A phenylalanine near the C-terminus of the target, at the point where a helix gives way to a short tail, is the landmark of this binding site. The target is V-type ATP synthase subunit E from Spirochaetales, or possibly one domain of it, and the binder is a 69-residue minibinder built around two helices. None of these designs has been made or assayed, so every structure and every effect on binding is a computed prediction.

Target sequence: MNELRSTEILDKEIQADARKKAERILVSAKAECESVLNSVPARIEQAKKERISKYDEKIAAFENDQKAAVPLEKERFLVSFIQESINKAIDEYVESLTEEEKLSLVLKQLTKYEKNLKSGKVRAFVYGFDTALVKKALEKRLELVSCEKTEFNKLIVEKSCGNSCKKGIILETEDRSVRCRLTFSELFSQIQDTYRKELYDALFGGRLEK

Starting binder: KKKKKKKKLKKLKKMAKKAAKEVREMRRRMRRRGDGDRDGDRDRRRLRRAMVPAAVAFILYRLNKQQMD

A model of the two together, with the target as the first chain:
Amino acid sequence: MNELRSTEILDKEIQADARKKAERILVSAKAECESVLNSVPARIEQAKKERISKYDEKIAAFENDQKAAVPLEKERFLVSFIQESINKAIDEYVESLTEEEKLSLVLKQLTKYEKNLKSGKVRAFVYGFDTALVKKALEKRLELVSCEKTEFNKLIVEKSCGNSCKKGIILETEDRSVRCRLTFSELFSQIQDTYRKELYDALFGGRLEK
Amino acid sequence: KKKKKKKKLKKLKKMAKKAAKEVREMRRRMRRRGDGDRDGDRDRRRLRRAMVPAAVAFILYRLNKQQMD
């Protein structure tokens, strides 16, 4: 009797814990989508007097000079402004993630390099993440020579001075023939490059104008 | 569990498509009204404010789809 009751209580606690975890995931995902969408309009509003007005005047002057002063140049300017705002929204999205979620996103990038890296031993350089957690995750998938904590510096993150995230993992084969950067900058850059045409169609409505 | 992730992804896809549709409608209205007047400047500002949420929703959709694979 007591054993059956204890088993039922444990089962209820396991089910309740699972429901709470599932609800947390759903709430977090919804909050992420809503937060990003809501924050972007507000950030645009905040910037509107400084940036939007400034860009609008530059565009207007360029068009007045015009001769269709090349529609391509006009669209490159618009894309550049939009890209800056997109980057800020992406940074806010990443900052809204838990440390475990951040690490999971960064490590997902490893899947496409894993085949090349598994042929040998790999050095890992970790900054911003918990080095022990990264080591455990990498040891499951790769042969590590070392997994060292490093500090964010110019040499390791050359083109990321403008990046908001000071977290990343750099993987390097022992012979230095292959070097991989597992960063948010690379993750989102890859998505935008892969789906560049689809994104362009979504923003500008189709084919290039003459 | 897999079914729930697909439902979330489908919802995110819907949000991205809706936001993109709004951007395209704004561009269509701008062509009708013409460029270079005061109304044109206002329309261009509104278009820019709509483009960013559309792009972000699309990028997040593709990120989440990639994470499911």

That phenylalanine is the target's F204. The binder's first helix reaches it through R27, and the second through M51. The second helix then runs along a largely nonpolar stretch of the target that includes I82, I86, A89, Y93, F188 and L199. Each variant below is built on the incumbent, the best design so far, and is compared with it. The starting binder is the first incumbent, and mutations always refer to binder positions.

The first mutation is R27F. The binder's R27 lies against the target's F204 and donates a hydrogen bond to its backbone. The variant ranks lower, and the model cannot place it on the target with confidence. Phenylalanine could in principle stack with F204, but its side chain has no hydrogen-bond donor, so the lost backbone bond is a likely cause.

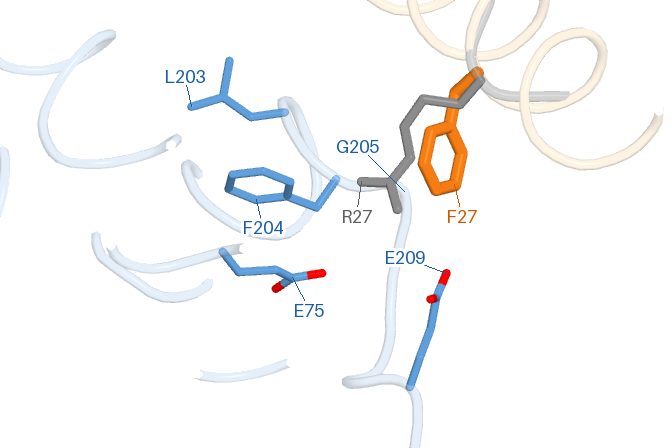
R27F near the target's L203, F204 and E209, with the old side chain in gray, the new one in orange and target residues in blue. These views use one predicted model apiece and draw its polar contacts as dashes; the description keeps to bonds found in a majority of the models.

L60P changes a leucine in the second helix that rests on the target's Y93. The predicted effect is strongly negative, and no reliable binding mode emerges. Proline lacks the backbone NH that a helix needs, so it probably distorts the main binding helix as well as removing the leucine's contact.

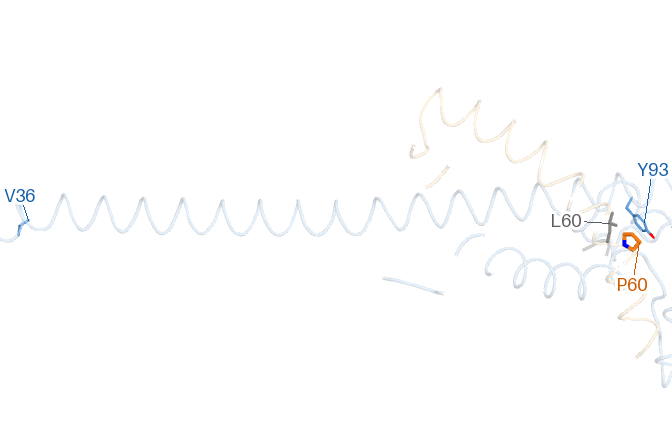
L60P with the target's Y93 and V36.

L60H puts histidine in place of the same leucine, again opposite the target's Y93. This variant is inferior by the score, though less so than the proline, and its placement is also uncertain. Histidine is easier on a helix than proline but more polar than leucine. Together, the two results suggest that position 60 needs both helical geometry and a nonpolar side chain.

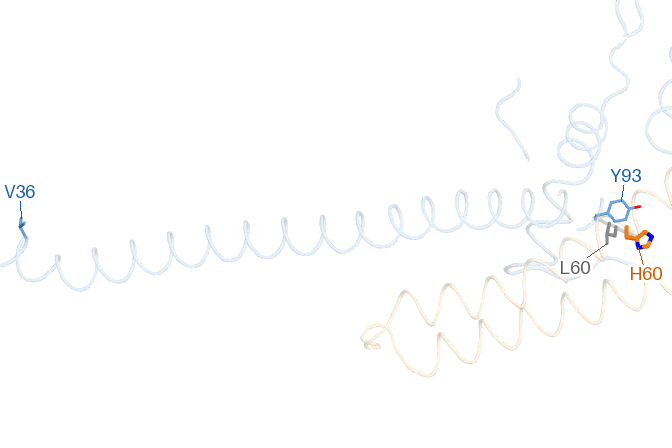
L60H beside the target's Y93, with V36 also drawn.

I59P alters the neighboring isoleucine, which touches the target's F188 and Q192. The variant is expected to be a much weaker binder, and the prediction settles on no trustworthy arrangement. A proline in the middle of this helix probably disturbs the spacing of the contact residues on either side.

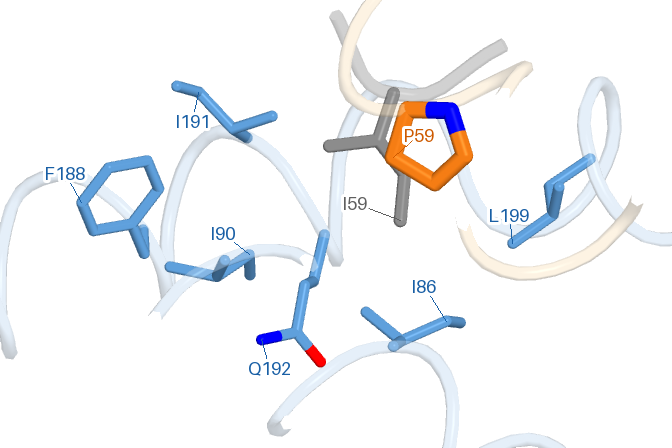
I59P among the target's I86, I90, F188, I191, Q192 and L199.

A55L enlarges an alanine that sits against the target's I86 and L203. It ranks far lower, with no dependable model of the complex. The likely reason is crowding. Where an alanine already touches the target, the helices may be too close to admit a leucine, however well its chemistry matches the surroundings.

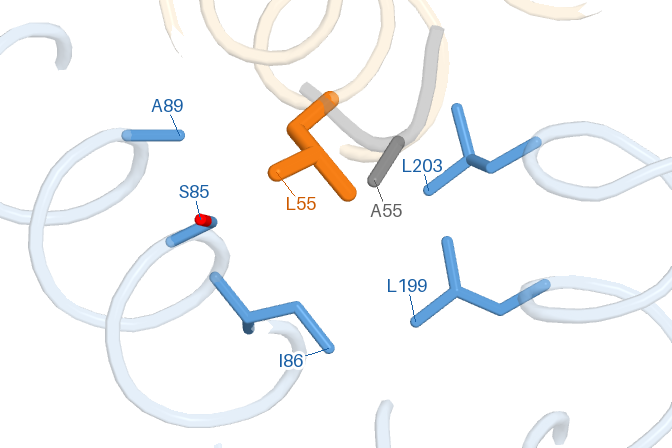
A55L surrounded by the target's S85, I86, A89, L199 and L203.

N64H replaces an asparagine near the end of the second helix that has no consistent contact with the target. The predicted effect is positive, and the variant becomes the incumbent. H64 both lies against the target's Y93 and hydrogen bonds to it, a plausible advantage of a polar ring facing a tyrosine.

The binder also settles into a different position. Its K5 gains a salt bridge to the target's E101, I59 reaches I86, and L60 reaches A89. In exchange, the binder's V52 leaves S85, I59 leaves F188, and L63 leaves L187. The benefit may therefore come partly from the new seating.

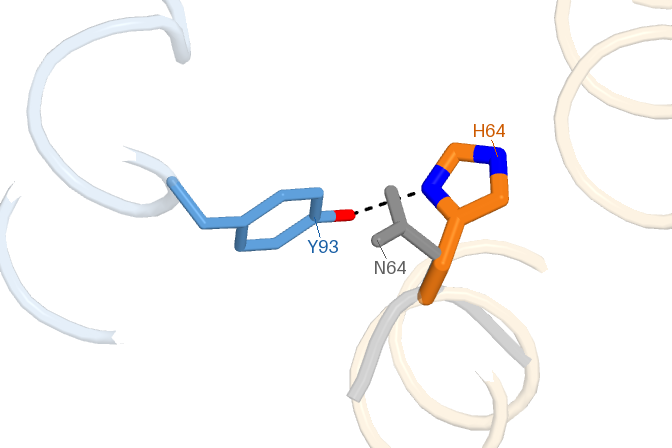
N64H and the target's Y93.

K8M changes a lysine in the first helix that only grazes the target's Y93 and S96. The variant is expected to be a weaker binder, so the incumbent keeps N64H alone. The methionine finds no lasting partner on the target. So faint an original contact does not readily explain the decline, although the charge of K8 may matter.

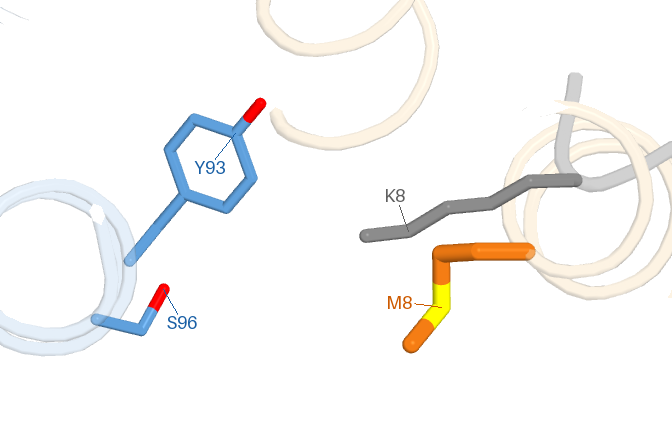
K8M near the target's Y93 and S96.

A20N mutates a first-helix alanine at the fringe of the target's A202 and L208. The result is inferior by the score. N20 does touch A202, and as the binder moves, its M51 picks up the target's L203, but these additions bring no net gain. Asparagine favors helices less than alanine does and here makes no hydrogen bond to the target, either of which could account for the cost.

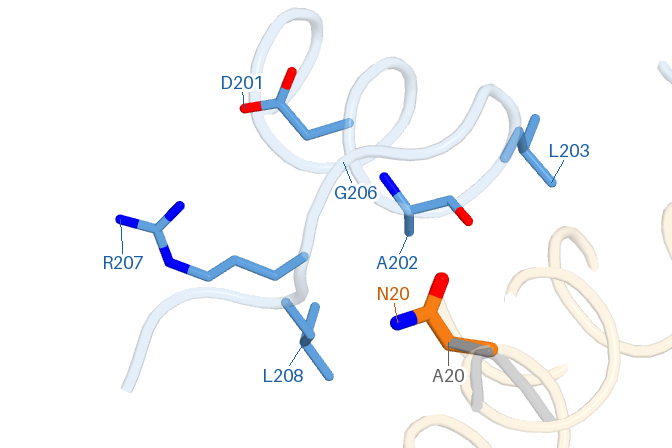
A20N with the target's A202, L208 and neighboring residues.

Q67L replaces a glutamine that leans on the target's L105. The predicted effect is neutral, and the mutation is not kept. L67 holds on to L105 and adds E101. Elsewhere, the binder's Q66 loses a backbone hydrogen bond to the target's K108, and its R44 comes close to the target's K74, another positive charge. The gains and losses may simply cancel.

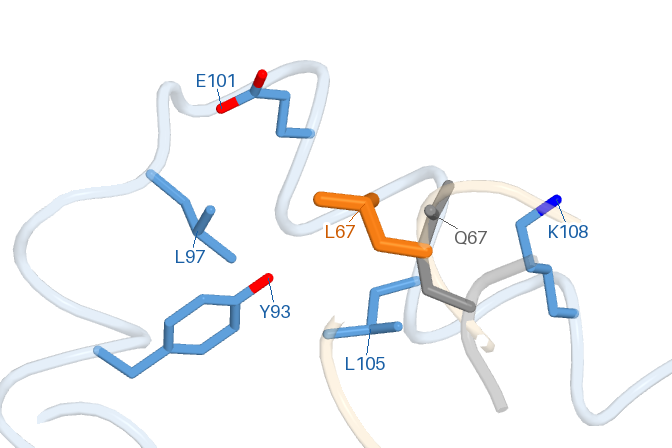
Q67L among the target's Y93, L97, E101, L105 and K108.

R24Q shortens and neutralizes an arginine that lies over G206 in the target's tail. The variant ranks lower. Q24 gives up that contact and forms a hydrogen bond to the backbone of the target's A202. Arginine's reach or charge may be worth more here, but the contacts do not establish which. A new hydrogen bond does not by itself make a better design.

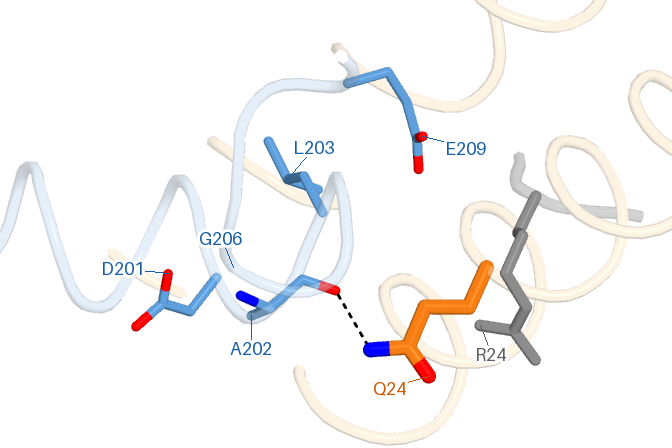
R24Q near the target's D201, A202, L203, G206 and E209.

K1E reverses the charge of the binder's first side chain, which is only marginally in contact with the target's E101. The score is essentially unchanged, and the incumbent stays. E1 has no stable contact with the target. A residue at a loose chain end can probably turn toward solvent, so its charge counts for little.

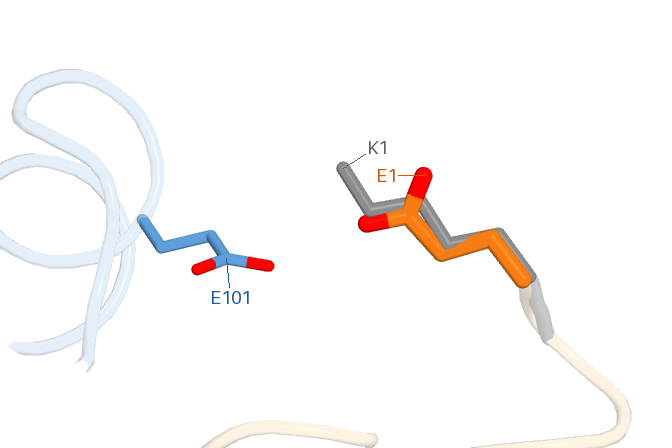
K1E and the target's E101.

R62Q removes the charge from an arginine that lies along the target's Y195 and forms a salt bridge with E198. The predicted effect is strongly negative, and the binder can no longer be positioned with any certainty. Glutamine is polar and comfortable in a helix, but it cannot form a salt bridge, which points to the charge pair with E198 as an important anchor.

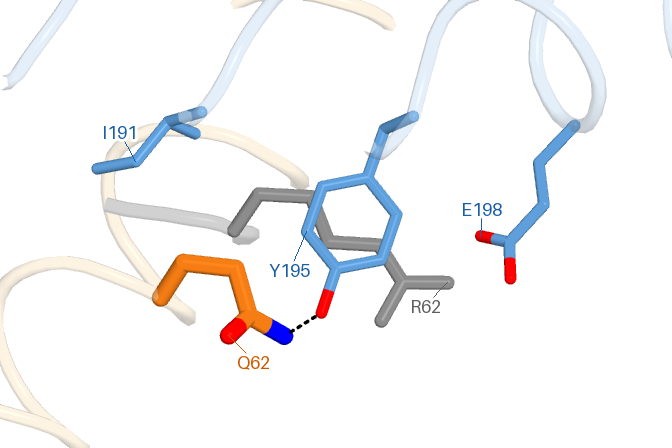
R62Q beside the target's I191, Y195 and E198.

The next variant combines I59M and Q66Y. In the incumbent, I59 touches the target's I86, I90 and Q192, while Q66 touches I191 and makes a backbone hydrogen bond with K108. The pair is superior by the score, and both mutations join N64H in the new incumbent.

M59 keeps I86 and Q192 and trades I90 for L199. Y66 retains the contacts of the glutamine and spreads across the target's L105, K108 and L187. The binder moves again, bringing its A55 against L199 and taking its L63 away from L105. A flexible methionine, which unlike proline preserves the helix, and a broad aromatic ring both plausibly suit these nonpolar surfaces. Because they arrive together, neither can be credited alone.

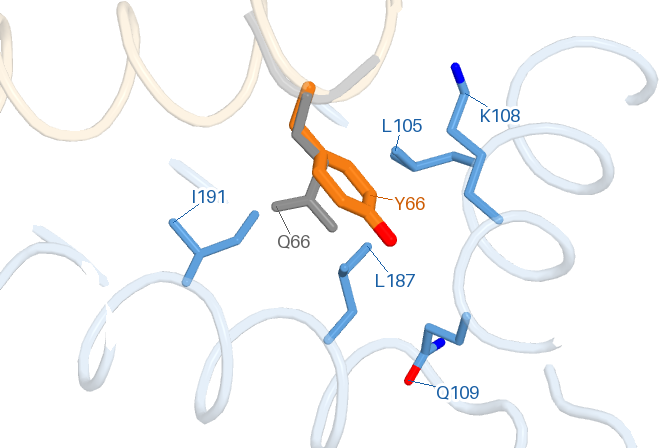
Q66Y among the target's L105, K108, Q109, L187 and I191.

R27H and R62K are also tried together. The binder's R27 now hydrogen bonds to the backbones of the target's L203 and F204, rests against F204 and E209, and forms a salt bridge with E209. R62 still engages Y195 and E198. The variant ranks about level with the incumbent, and neither mutation is carried forward.

H27 keeps the hydrogen bond to L203 and the contact with F204, but loses the F204 hydrogen bond and E209. K62 reproduces the arginine's interactions, while the binder's M51 gains L203 and its M59 gains I191. Opposing effects could be hidden in the pair. Still, the result fits the earlier R27F and R62Q: position 27 seems to need a hydrogen-bond donor, and position 62 a positive charge.

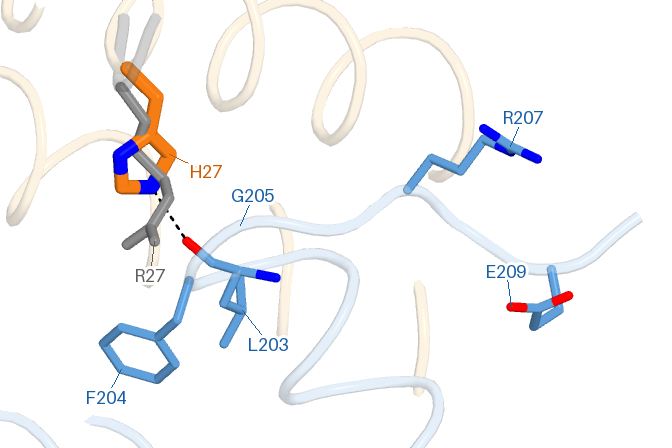
R27H with the target's L203, F204, G205, R207 and E209.

A54L enlarges an alanine that just brushes the target's L203. The variant is expected to be a stronger binder and takes over as the incumbent. L54 sits against both A202 and L203. The binder's A20 and F58 also gain L208 and its M51 gains L203, although its V23 loses L203.

The comparison with A55L is instructive. The same substitution, one residue apart, gives opposite outcomes, probably because A54 has a gap to fill whereas A55 is already snug against the target.

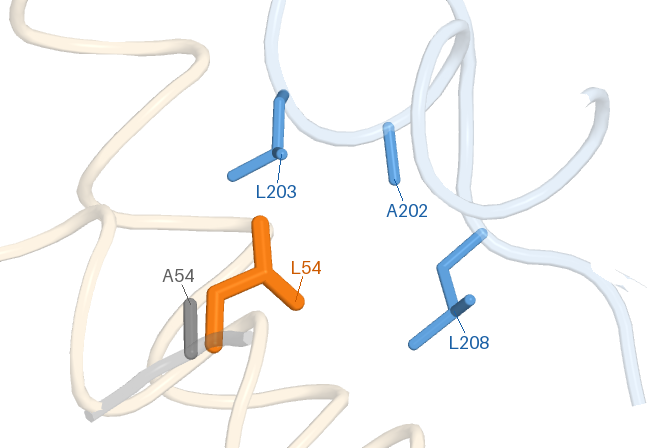
A54L next to the target's A202, L203 and L208.

V23N and F58H make two nonpolar residues polar. The binder's V23 only skims the target's A202 and L203, while F58 is nestled among Y195, E198, L199 and L208. The predicted effect is negative, and the incumbent stands. N23 forms a hydrogen bond to the backbone of L203. H58 forms one to E198 and still touches L199, but loses Y195 and L208. The new polar bonds apparently fail to repay the lost nonpolar contact, though the cost cannot be assigned to either mutation separately.

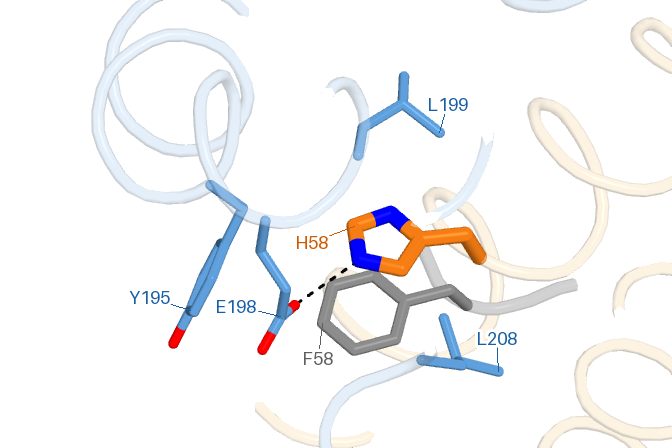
F58H among the target's Y195, E198, L199 and L208.

R27F is now made on the incumbent carrying A54L, I59M, N64H and Q66Y. Here R27 rests on the target's F204 and hydrogen bonds to the backbones of L203 and F204. The variant is far inferior by the score.

This time the modelled complex shows what changes. F27 loses both hydrogen bonds, leaves F204 and lies against L208 instead. The binder's A20 and F58 lose L208 and its L54 loses A202, while M59 gains I90. Backbone carbonyls at the end of a helix readily accept hydrogen bonds, which arginine and histidine can supply and phenylalanine cannot. The ring may also draw L208 away from its other partners.

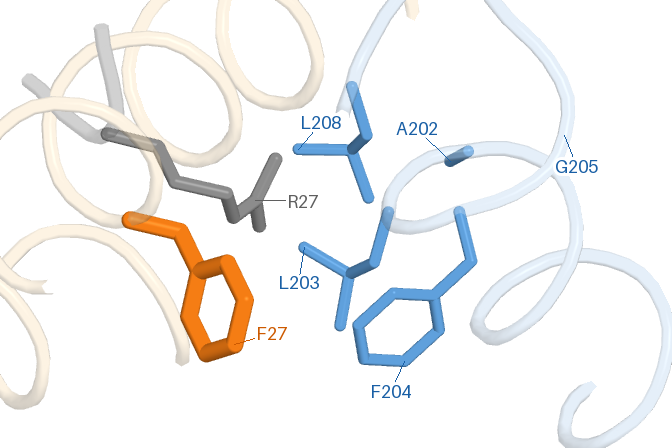
R27F with the target's A202, L203, F204, G205 and L208.

The best design overall carries A54L, I59M, N64H and Q66Y. It ranks far higher than the starting binder, and its interface is predicted with confidence.

Final binder: KKKKKKKKLKKLKKMAKKAAKEVREMRRRMRRRGDGDRDGDRDRRRLRRAMVPLAVAFMLYRLHKYQMD

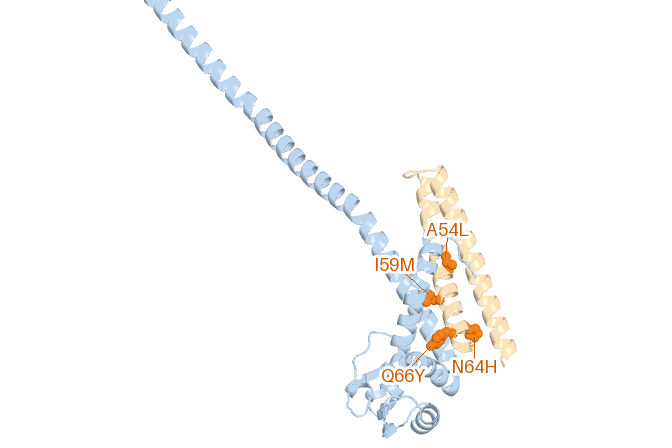
The final complex, with the target in pale blue, the binder in pale orange and the side chains that differ from the start as orange spheres.

On this target, the predictions favor an unbroken second helix with a nonpolar face fitted closely to the site. In the final model, binder M51 meets the target's I82, L203 and F204, and L54 fills the space by A202 and L203. Position 55 is best kept small against I86 and L199. F58 spans Y195, L199 and L208, M59 lies among I86, I191, Q192 and L199, and L60 and L63 sit beside Y93. Toward the end of the helix, rings are favored: histidine at 64 for the target's Y93, and tyrosine at 66, tested only together with M59, for the patch formed by L105, L187 and I191.

The predictions also favor polar anchors around that face, namely a positive charge at binder position 62 for the target's E198 and a hydrogen-bond donor at 27 for the backbone of L203 and F204. K8, A20 and R24 do better than the replacements tried, while positions 1 and 67 appear tolerant. The changes to avoid are proline in the binding helix, bulk where the fit is already tight, loss of either anchor, and polar side chains in place of well-seated nonpolar ones, even when they bring a new hydrogen bond.